# Antibody variants against a DUF406 family protein

Target, the DUF406 family protein from Glaesserella parasuis: MSECNSSSCCSIDVGTIIDNSDCAVNFTQLYTTKAEAEDALAFLTSKARSTESEPCEITSEIISTENGFQLTACFKFSYQVESMIFELGMR

Starting antibody Fv, with heavy (HC) and light (LC) chains each numbered sequentially: VH: QVQLVQSGAEVKKPGASVKVSCKASGYTFTDSLMHWVRQAPGQGLEWVGWIFPEYGATFYAQKFRGRVTMTRDTSISTAYMELSRLRSDDTAVYYCARAGGGDAPFWDVLDPWGRGTLVTVSS VL: QAVLTQPPSVSGAPGQRVTISCTGSSSNIGGGKFVHWYQQLPGTAPKLLIYENNQRPSGVPDRFSGSKSGTSASLAITGLQAEDEADYYCQSLESKELALVFGGGTQLTVL

Computed backbone of the complex, before any changes:
């Protein structure tokens, strides 16, 4: 998986600047079954599409390991505020 | 149980400012956005903006930029919304609402809502 | 004028089914944005009724359901009861400004 970061991140007027914000959000989670990993990816993708003002670039892979299926995904938004609110929605 | 307790009703003259408070309990105040939504008498709901209490980051609806300021005091789990240069058409009930929790954990879902604070602007 | 269009009022008899429409555009509902619904009983704050198009929070009866298609969403209420008499608001995200937008509200009367 490529580095999950963004050098073209823009900010919009959001009031105060958010320290250490980045337009890229990375997600890594282990699932018991491939179907669960695929469902999680579909859920996260739906959340990203519901948050974006411009199309979010999503890259992902699901890797079979001895402990299950590892989902690794990267969500690159156009604006810092979008990445922040997406990441909060994952909490 | 999650509760949002808002400050009492206010009566203001045009040109004044008002600051409404919203004290949160029953959840970790710094984990969720706090939205502000207003409702003029007999009218629908109008979103004002949000604050993220952990960092104090804010995002305001375009209509209110330049007149609204949202702040918080994390030591007392309280969010504030201040609206300046009040006009008669700012008369409304002002609600705070937590961005999703419990069943609906997403930033644009409002649950629960405070009971509202009536702000009346009249000459 | 509300960004999302709802009928101003609907009515039904106890036990009946009613639906409340919510029509947006490609920059909100039609752009993959979620639709949420709130119930506002007379004299009270809004209460979350449906989130993410069709999900019910705990405590909301299954006679309330939501759906979304294209640029529109719908709230259905079956088995209508007197206590359902309220105002109902749809809400989505307007992507152009990352702004929460509401429908104009629908007053439900139970006859």
């Amino acid at each position: 998986m490529s580095e999950c970061n963004s050098s073209s991140c823009c900010s919009i007027d959001v009031g105060t600047i958010i320290d250490n914000s980045d337009c890229a959000v990375n997600f890594t989670q282990l699932y018991t079954t491939k179907a669960e990993a695929e469902d999680a990816l579909a859920f996260l993708t739906s959340k990203a599409r519901s948050t974006e003002s411009e199309p979010c670039e999503i890259t992902s892979e699901i890797i079979s390991t001895e402990n299950g299926f590892q989902l690794t995904a990267c969500f690159k938004f156009s604006y810092q505020v979008e990445s922040m609110i997406f990441e909060l929605g994952m909490r | 149980q999650v509760q949002l307790v808002q400050s009492g009703a206010e009566v203001k003259k045009p040109g004044a400012s008002v600051k409404v408070s919203c004290k949160a309990s029953g959840y970790t105040f710094t984990d969720s956005l706090m939205h502000w939504v207003r409702q003029a008498p007999g009218q629908g709901l109008e979103w004002v903006g949000w604050i993220f209490p952990e960092y104090g980051a804010t995002f305001y609806a375009q209509k209110f930029r330049g007149r609204v300021t949202m702040t918080r005091d994390t030591s007392i789990s309280t969010a504030y919304m201040e609206l300046s240069r009040l006009r008669s058409d700012d008369t409304a009930v002002y609600y705070c609402a937590r961005a999703g929790g419990g069943d609906a954990p997403f930033w644009d879902v409002l649950d629960p809502w405070g009971r509202g604070t009536l702000v009346t602007v009249s000459s | 004028q509300a960004v999302l269009t709802q009928p101003p009022s609907v009515s039904g008899a106890p036990g009946q089914r009613v639906t409340i429409s919510c029509t947006g555009s490609s920059s909100n509902i039609g752009g993959g944005k979620f639709v949420h619904w709130y119930q506002q009983l007379p004299g009270t704050a809004p209460k979350l009724l449906i989130y993410e198009n069709n999900q019910r929070p705990s405590g909301v009866p299954d006679r309330f359901s939501g759906s979304k298609s294209g640029t529109s969403a719908s709230l259905a209420i079956t088995g209508l009861q007197a206590e359902d008499e309220a105002d109902y608001y749809c809400q989505s995200l307007e992507s152009k400004e990352l702004a929460l937008v509401f429908g104009g509200g629908t007053q439900l009367t139970v006859l």

All structures and binding effects here come from computational prediction, not measurement.

## HC phenylalanine 106 to glutamine, LC phenylalanine 34 to threonine

What happens when two aromatic side chains turn polar? The pair is predicted to be neutral. HC Phe106 packs against target Lys47 and Gly89, and LC Phe34 against target Ser50, whereas their replacements only graze the surface. The antibody shifts, and LC Glu52 loses its salt bridge to target Lys47. These losses leave the neutral result unexplained.

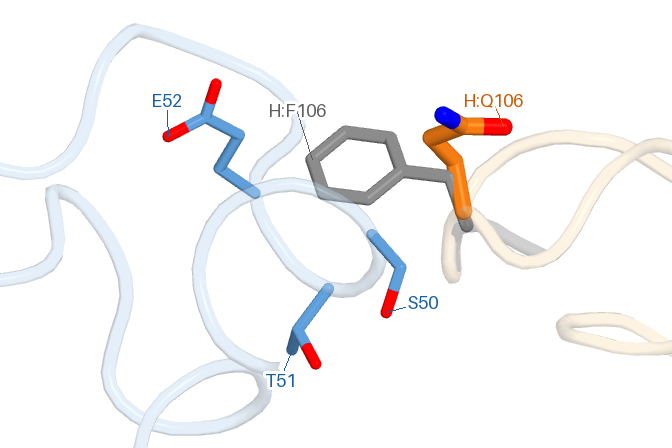
HC phenylalanine 106 (gray) to glutamine (orange) near target Ser50, Thr51 and Glu52 (blue), with the old binder overlaid on the new pose. Dashes in these pictures mark polar contacts in a single prediction; the description keeps to bonds found in a majority of the models.

## HC threonine 58 to serine

Does one methyl group in CDR-H2 matter? Its removal is predicted to be neutral. Threonine hydrogen-bonds to the backbone of target Val14, while serine bonds to target Thr16, and HC Phe59 leaves target Ile12. The gains and losses may cancel.

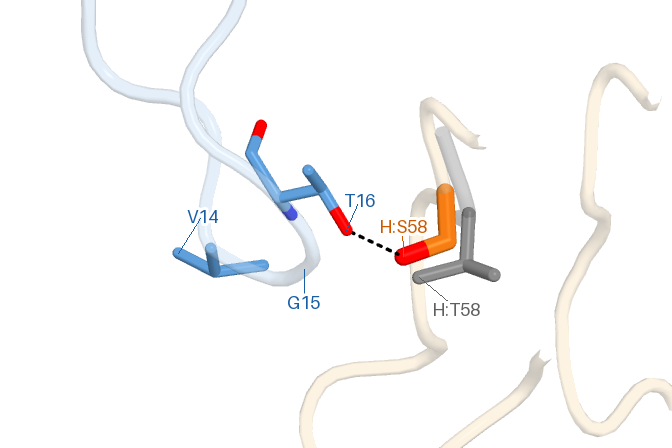
HC threonine 58 to serine beside target Val14, Gly15 and Thr16.

## HC glycine 56 to leucine

What does added bulk do nearby? The prediction is neutral. Both residues only brush target Thr16, so leucine apparently finds little to bury itself against.

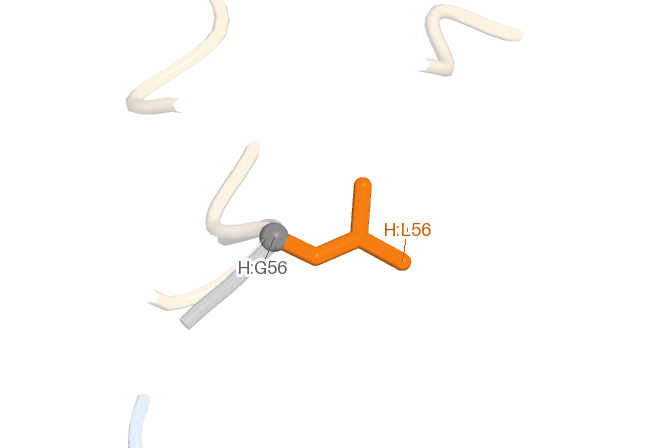
HC glycine 56 to leucine, with no target residue close enough to draw.

## HC leucine 33 to valine

How does a shorter side chain fare in CDR-H1? It is predicted to be deleterious. Leucine rests against target Leu88, and valine may lack the reach, though the variant cannot be placed reliably enough to tell.

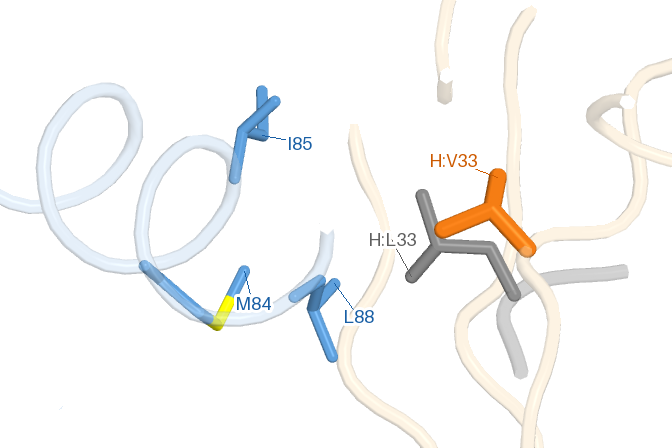
HC leucine 33 to valine near target Met84, Ile85 and Leu88.

## HC phenylalanine 106 to tyrosine

What if this CDR-H3 ring carries a hydroxyl? Little change is predicted. The variant's binding geometry is uncertain, leaving open whether tyrosine keeps phenylalanine's contacts with target Lys47 and Gly89.

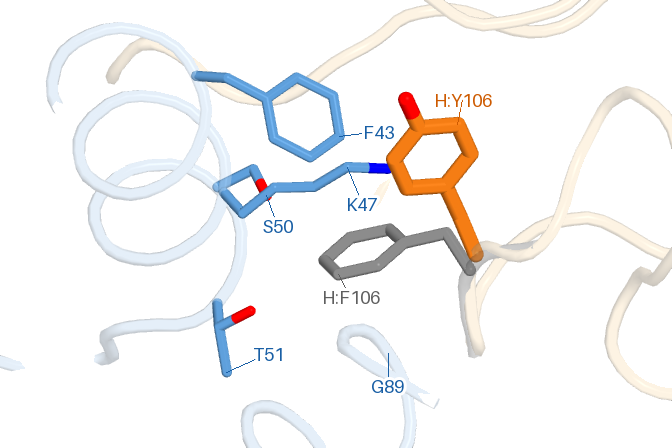
HC phenylalanine 106 to tyrosine, overlaid on the earlier pose near target Lys47, Ser50 and Gly89.

## HC alanine 104 to aspartate

Does a negative charge here alter binding? The mutation is predicted to be neutral. Neither residue makes a lasting target contact. Elsewhere, HC Thr58 gains a hydrogen bond to target Thr16 as HC Phe59 loses target Ile12.

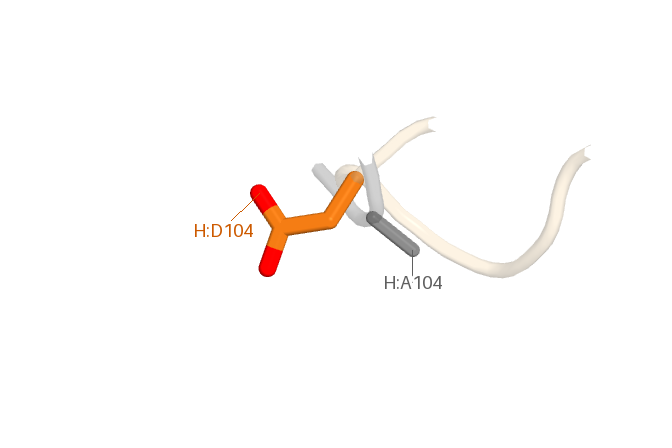
HC alanine 104 to aspartate, with no target residue in drawing range.

## LC serine 95 to tyrosine, LC leucine 98 to arginine

What do two larger residues do in CDR-L3? Together they are predicted to be neutral. The originals lie against target Ser53, with leucine also meeting Glu82. In a different binding pose, both replacements meet target Tyr79, and arginine also reaches Cys10, seemingly an even trade.

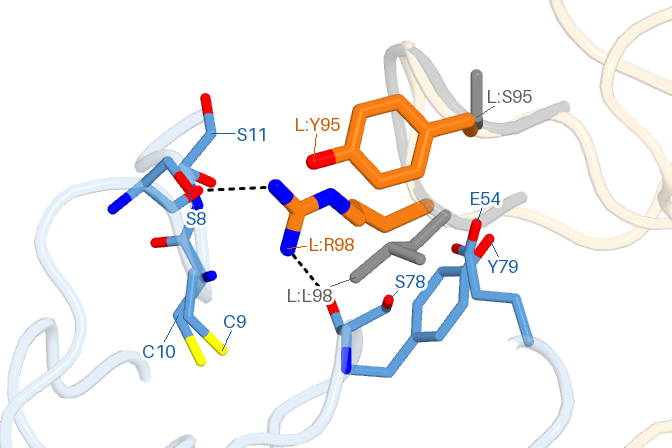
LC serine 95 to tyrosine and leucine 98 to arginine near target Cys10 and Tyr79, with the old binder overlaid on the new pose.

## HC alanine 57 to phenylalanine

How does a ring compare with a methyl group here? The predicted effect is neutral. Packing moves from target Ile18 to Met84, exchanging one hydrophobic partner for another. The starting sequence remains the working design.

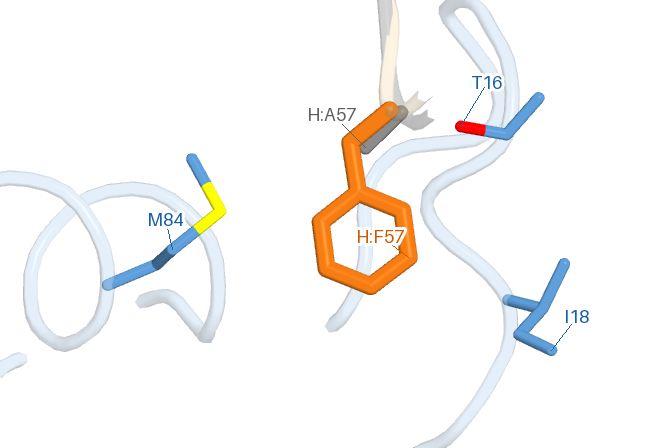
HC alanine 57 to phenylalanine near target Thr16, Ile18 and Met84.

## HC phenylalanine 52 to isoleucine, HC alanine 57 to valine

What follows from two branched side chains in CDR-H2? The pair is predicted to be beneficial and enters the working design. HC Ile52 contacts target Ile85 where phenylalanine met Leu88, and HC Leu33 makes the same switch. HC Val57 gives up alanine's packing on target Ile18 for several glancing contacts. A closer fit around target Ile85 may outweigh packing lost elsewhere, but neither mutation can be credited alone.

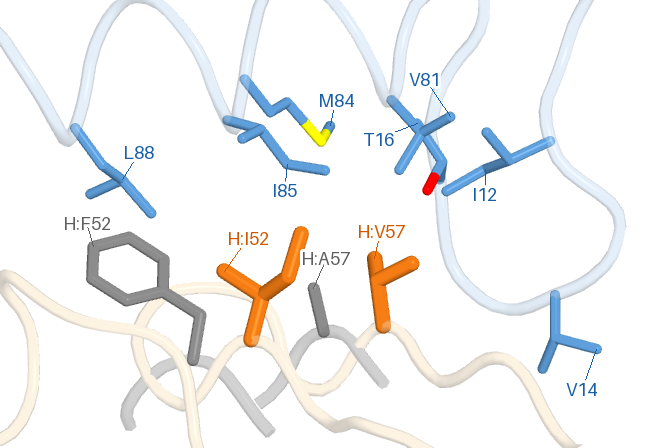
HC phenylalanine 52 to isoleucine and alanine 57 to valine near target Val14, Met84, Ile85 and Leu88.

## HC phenylalanine 106 to glutamine, LC lysine 96 to serine

How does this glutamine fare with a different partner mutation? This round is predicted to be deleterious. Beforehand, HC Phe106 sits against target Ser46, Lys47 and Ser50, while LC Lys96 skims target Ser53. The variant has no dependable pose, and glutamine was tolerated in the first round, so the cause is unresolved.

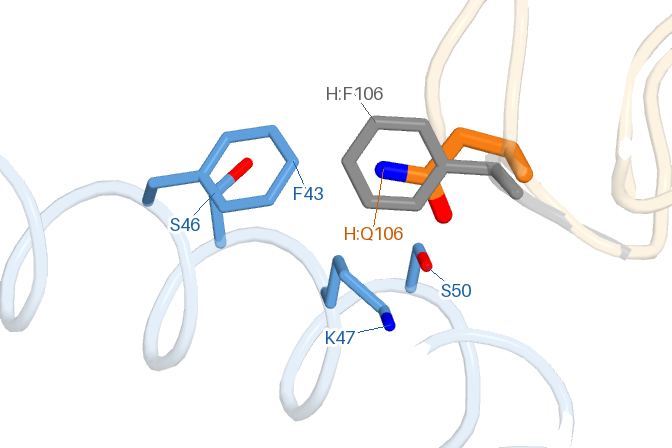
HC phenylalanine 106 to glutamine, overlaid on the earlier pose near target Phe43, Ser46, Lys47 and Ser50.

## HC proline 105 to glycine

What happens when CDR-H3 becomes more flexible? The mutation is predicted to be strongly beneficial and is kept. Proline only grazes target Phe43, Lys47 and Gly89, whereas the glycine backbone hydrogen-bonds to Lys47. Neighboring HC Phe106 also gains packing against target Ile85. Removing proline's ring probably lets the loop settle against the target's helices.

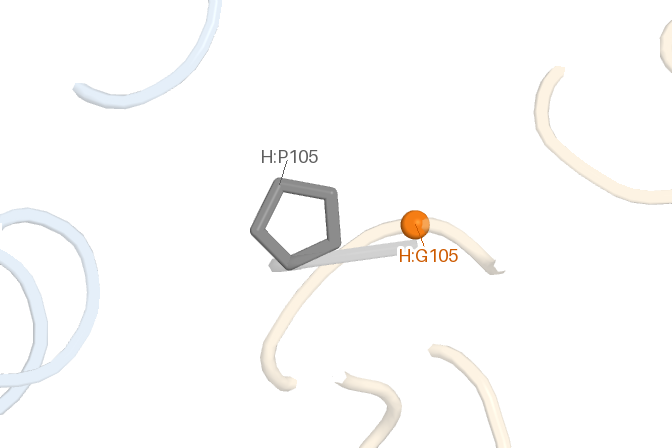
HC proline 105 to glycine, with the old binder overlaid on the new pose and no target residue near enough to draw.

## HC tryptophan 50 to methionine, HC phenylalanine 59 to leucine

How do nonaromatic hydrophobic residues compare with these rings? The exchange is predicted to be deleterious. HC Trp50 presses against target Val81 and Ile85, which methionine hardly reaches, while HC Leu59 retains the contact with target Val14. Losing the broad indole is a plausible cause, although the mutations come together and other contacts rearrange too.

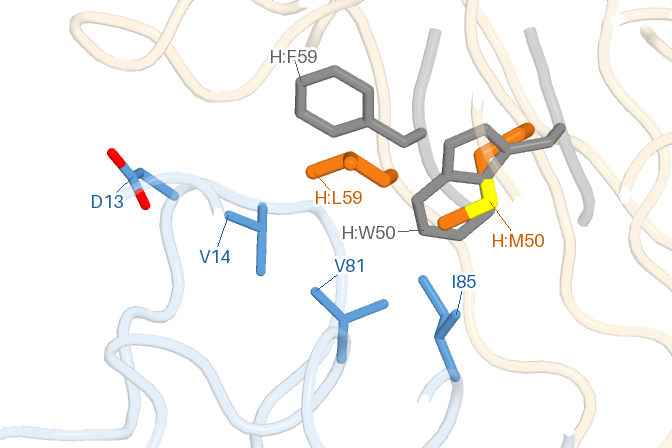
HC tryptophan 50 to methionine and phenylalanine 59 to leucine near target Asp13, Val14, Val81 and Ile85.

## HC valine 57 to glutamate

What does an acidic residue do here? It is predicted to be neutral. Packing moves from target Val14 and Thr16 to Val81, and HC Asp31 stops packing against target Arg91. This position appears to tolerate varied chemistry.

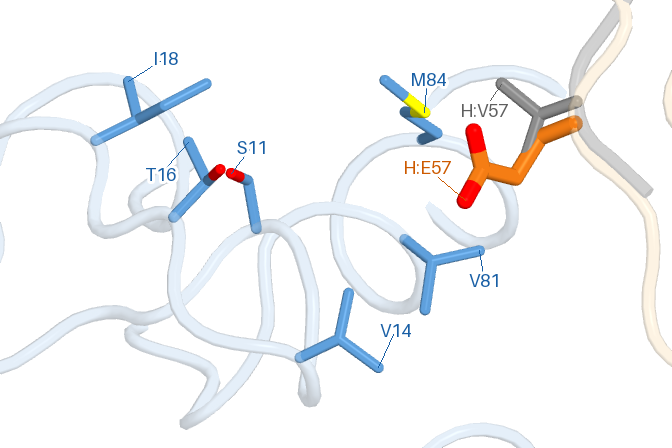
HC valine 57 to glutamate near target Val14, Thr16 and Val81.

## HC tyrosine 55 to isoleucine

What if this CDR-H2 ring becomes a branched chain? A deleterious effect is predicted. Isoleucine keeps tyrosine's contact with target Met84 and adds Ile18, so the contacts alone do not account for the decline.

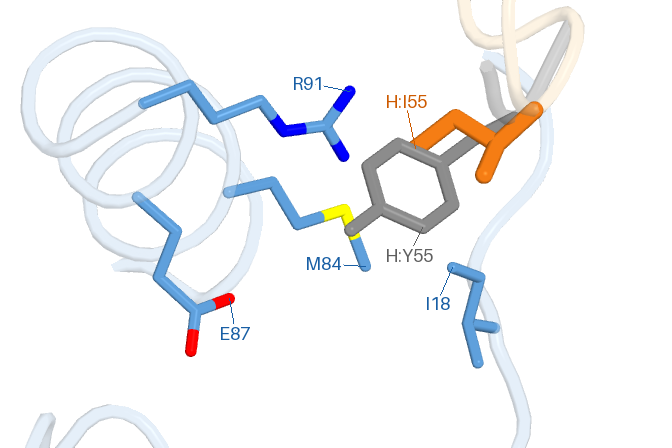
HC tyrosine 55 to isoleucine near target Ile18, Met84, Glu87 and Arg91.

## HC phenylalanine 59 to tyrosine, LC leucine 93 to asparagine

Does extra polarity on both chains matter? The combination is predicted to be neutral. HC Tyr59 loses phenylalanine's packing against target Val14, and LC Asn93, like leucine, only brushes target Ser50. Neither mutation is kept.

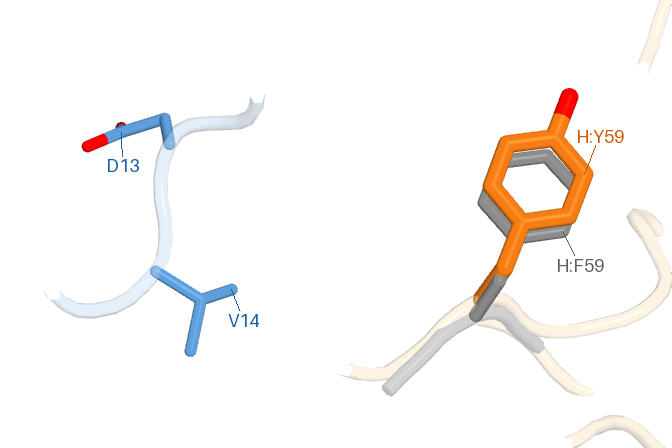
HC phenylalanine 59 to tyrosine near target Asp13 and Val14.

## LC leucine 93 to arginine

How does a long, positive side chain fare in CDR-L3? Arginine is predicted to be beneficial and joins the working design. Where leucine scarcely meets target Ser50, arginine hydrogen-bonds to the backbone of target Ser50, Thr51 and Glu52, and also to Ser53. A target helix ends here, and its exposed carbonyls likely suit arginine's reach and multiple hydrogen-bond donors.

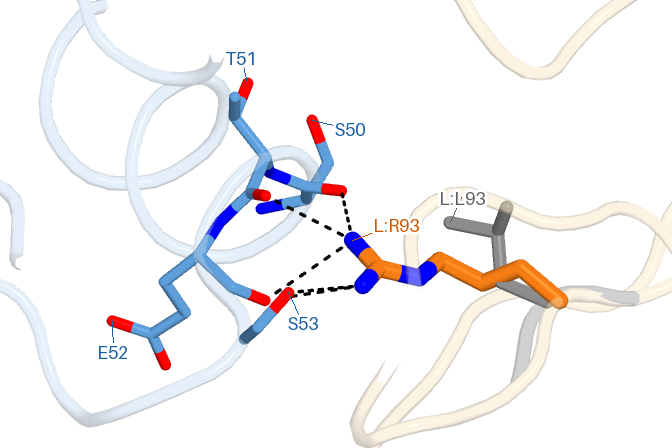
LC leucine 93 to arginine beside target Ser50, Thr51, Glu52 and Ser53.

## LC arginine 93 to tyrosine

What about a polar ring at the same position? The prediction is deleterious. Arginine's hydrogen bonds give way to faint contacts with target Thr51, Glu52, Ser53 and Glu82, and LC Lys96 loses its salt bridge to target Glu54. New packing nearby apparently cannot compensate.

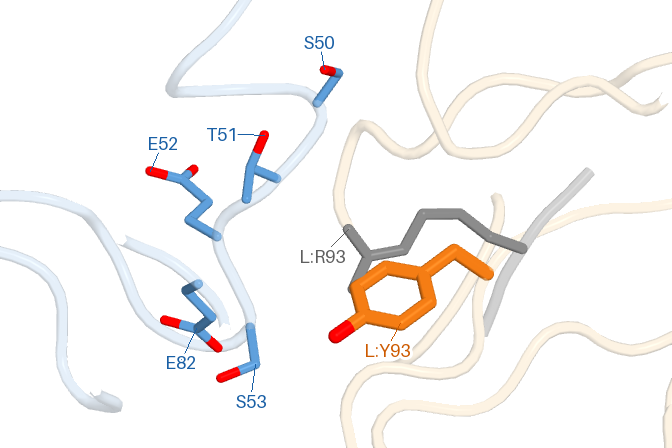
LC arginine 93 to tyrosine near target Ser50 through Ser53 and Glu82.

## HC threonine 30 to isoleucine, HC tryptophan 107 to arginine

What comes of changing CDR-H1 and CDR-H3 together? This round is predicted to be strongly deleterious. HC Ile30 lacks threonine's backbone hydrogen bond to target Arg91. HC Arg107 still contacts target Ile85 and adds Leu88, but loses tryptophan's hydrogen bond to the target Ser50 backbone. HC Phe106 also comes away from target Ile85, Phe86 and Gly89. A charge may disturb this hydrophobic patch, though neither mutation is tested alone.

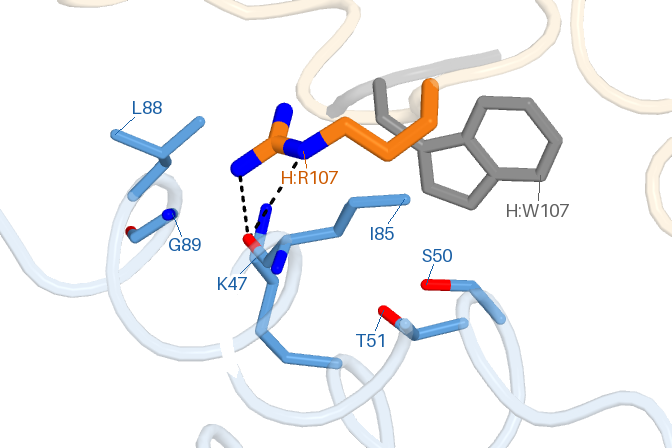
HC tryptophan 107 to arginine near target Ser50, Ile85, Leu88 and Gly89.

## The best design and what the target favors

Which variant leads overall? It combines HC phenylalanine 52 to isoleucine, alanine 57 to valine and proline 105 to glycine with LC leucine 93 to arginine. It is predicted to bind far better than the start, through a confidently modelled interface.

Its sequence is: VH: QVQLVQSGAEVKKPGASVKVSCKASGYTFTDSLMHWVRQAPGQGLEWVGWIIPEYGVTFYAQKFRGRVTMTRDTSISTAYMELSRLRSDDTAVYYCARAGGGDAGFWDVLDPWGRGTLVTVSS VL: QAVLTQPPSVSGAPGQRVTISCTGSSSNIGGGKFVHWYQQLPGTAPKLLIYENNQRPSGVPDRFSGSKSGTSASLAITGLQAEDEADYYCQSRESKELALVFGGGTQLTVL

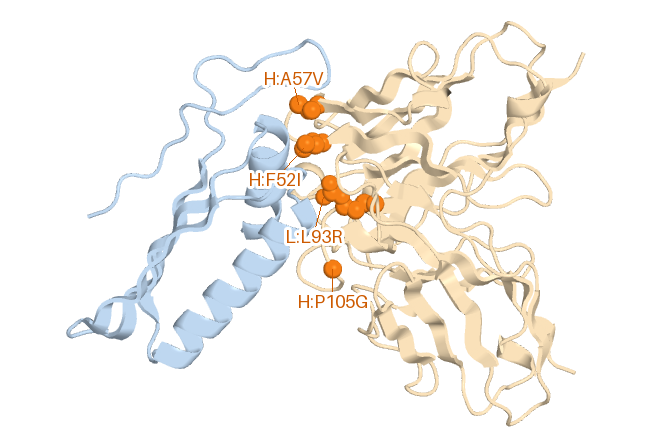
The final complex, with the target pale blue, the binder pale orange and side chains that differ from the start as orange spheres.

What does this target want from a binder? The predictions favor hydrophobic cover for the target helix bearing Val81, Met84 and Ile85, supplied by HC Leu33 and the aromatic HC Trp50, Tyr55, Phe106 and Trp107. They also favor flexible glycine at HC 105 and the pairing of HC Ile52 with Val57.

Around that core, they favor hydrogen-bond donors at the helix end spanning target Arg49 to Ser53, notably LC Arg93 alongside LC Lys33. Complementary charges complete the modelled interface: HC Asp31 and Glu54 meet target Arg91, and LC Lys96 meets target Glu54.

The predictions argue against valine at HC 33, isoleucine at HC 55 and tyrosine at LC 93. On the less direct evidence of paired mutations, they also discourage replacing HC Trp50 or Trp107.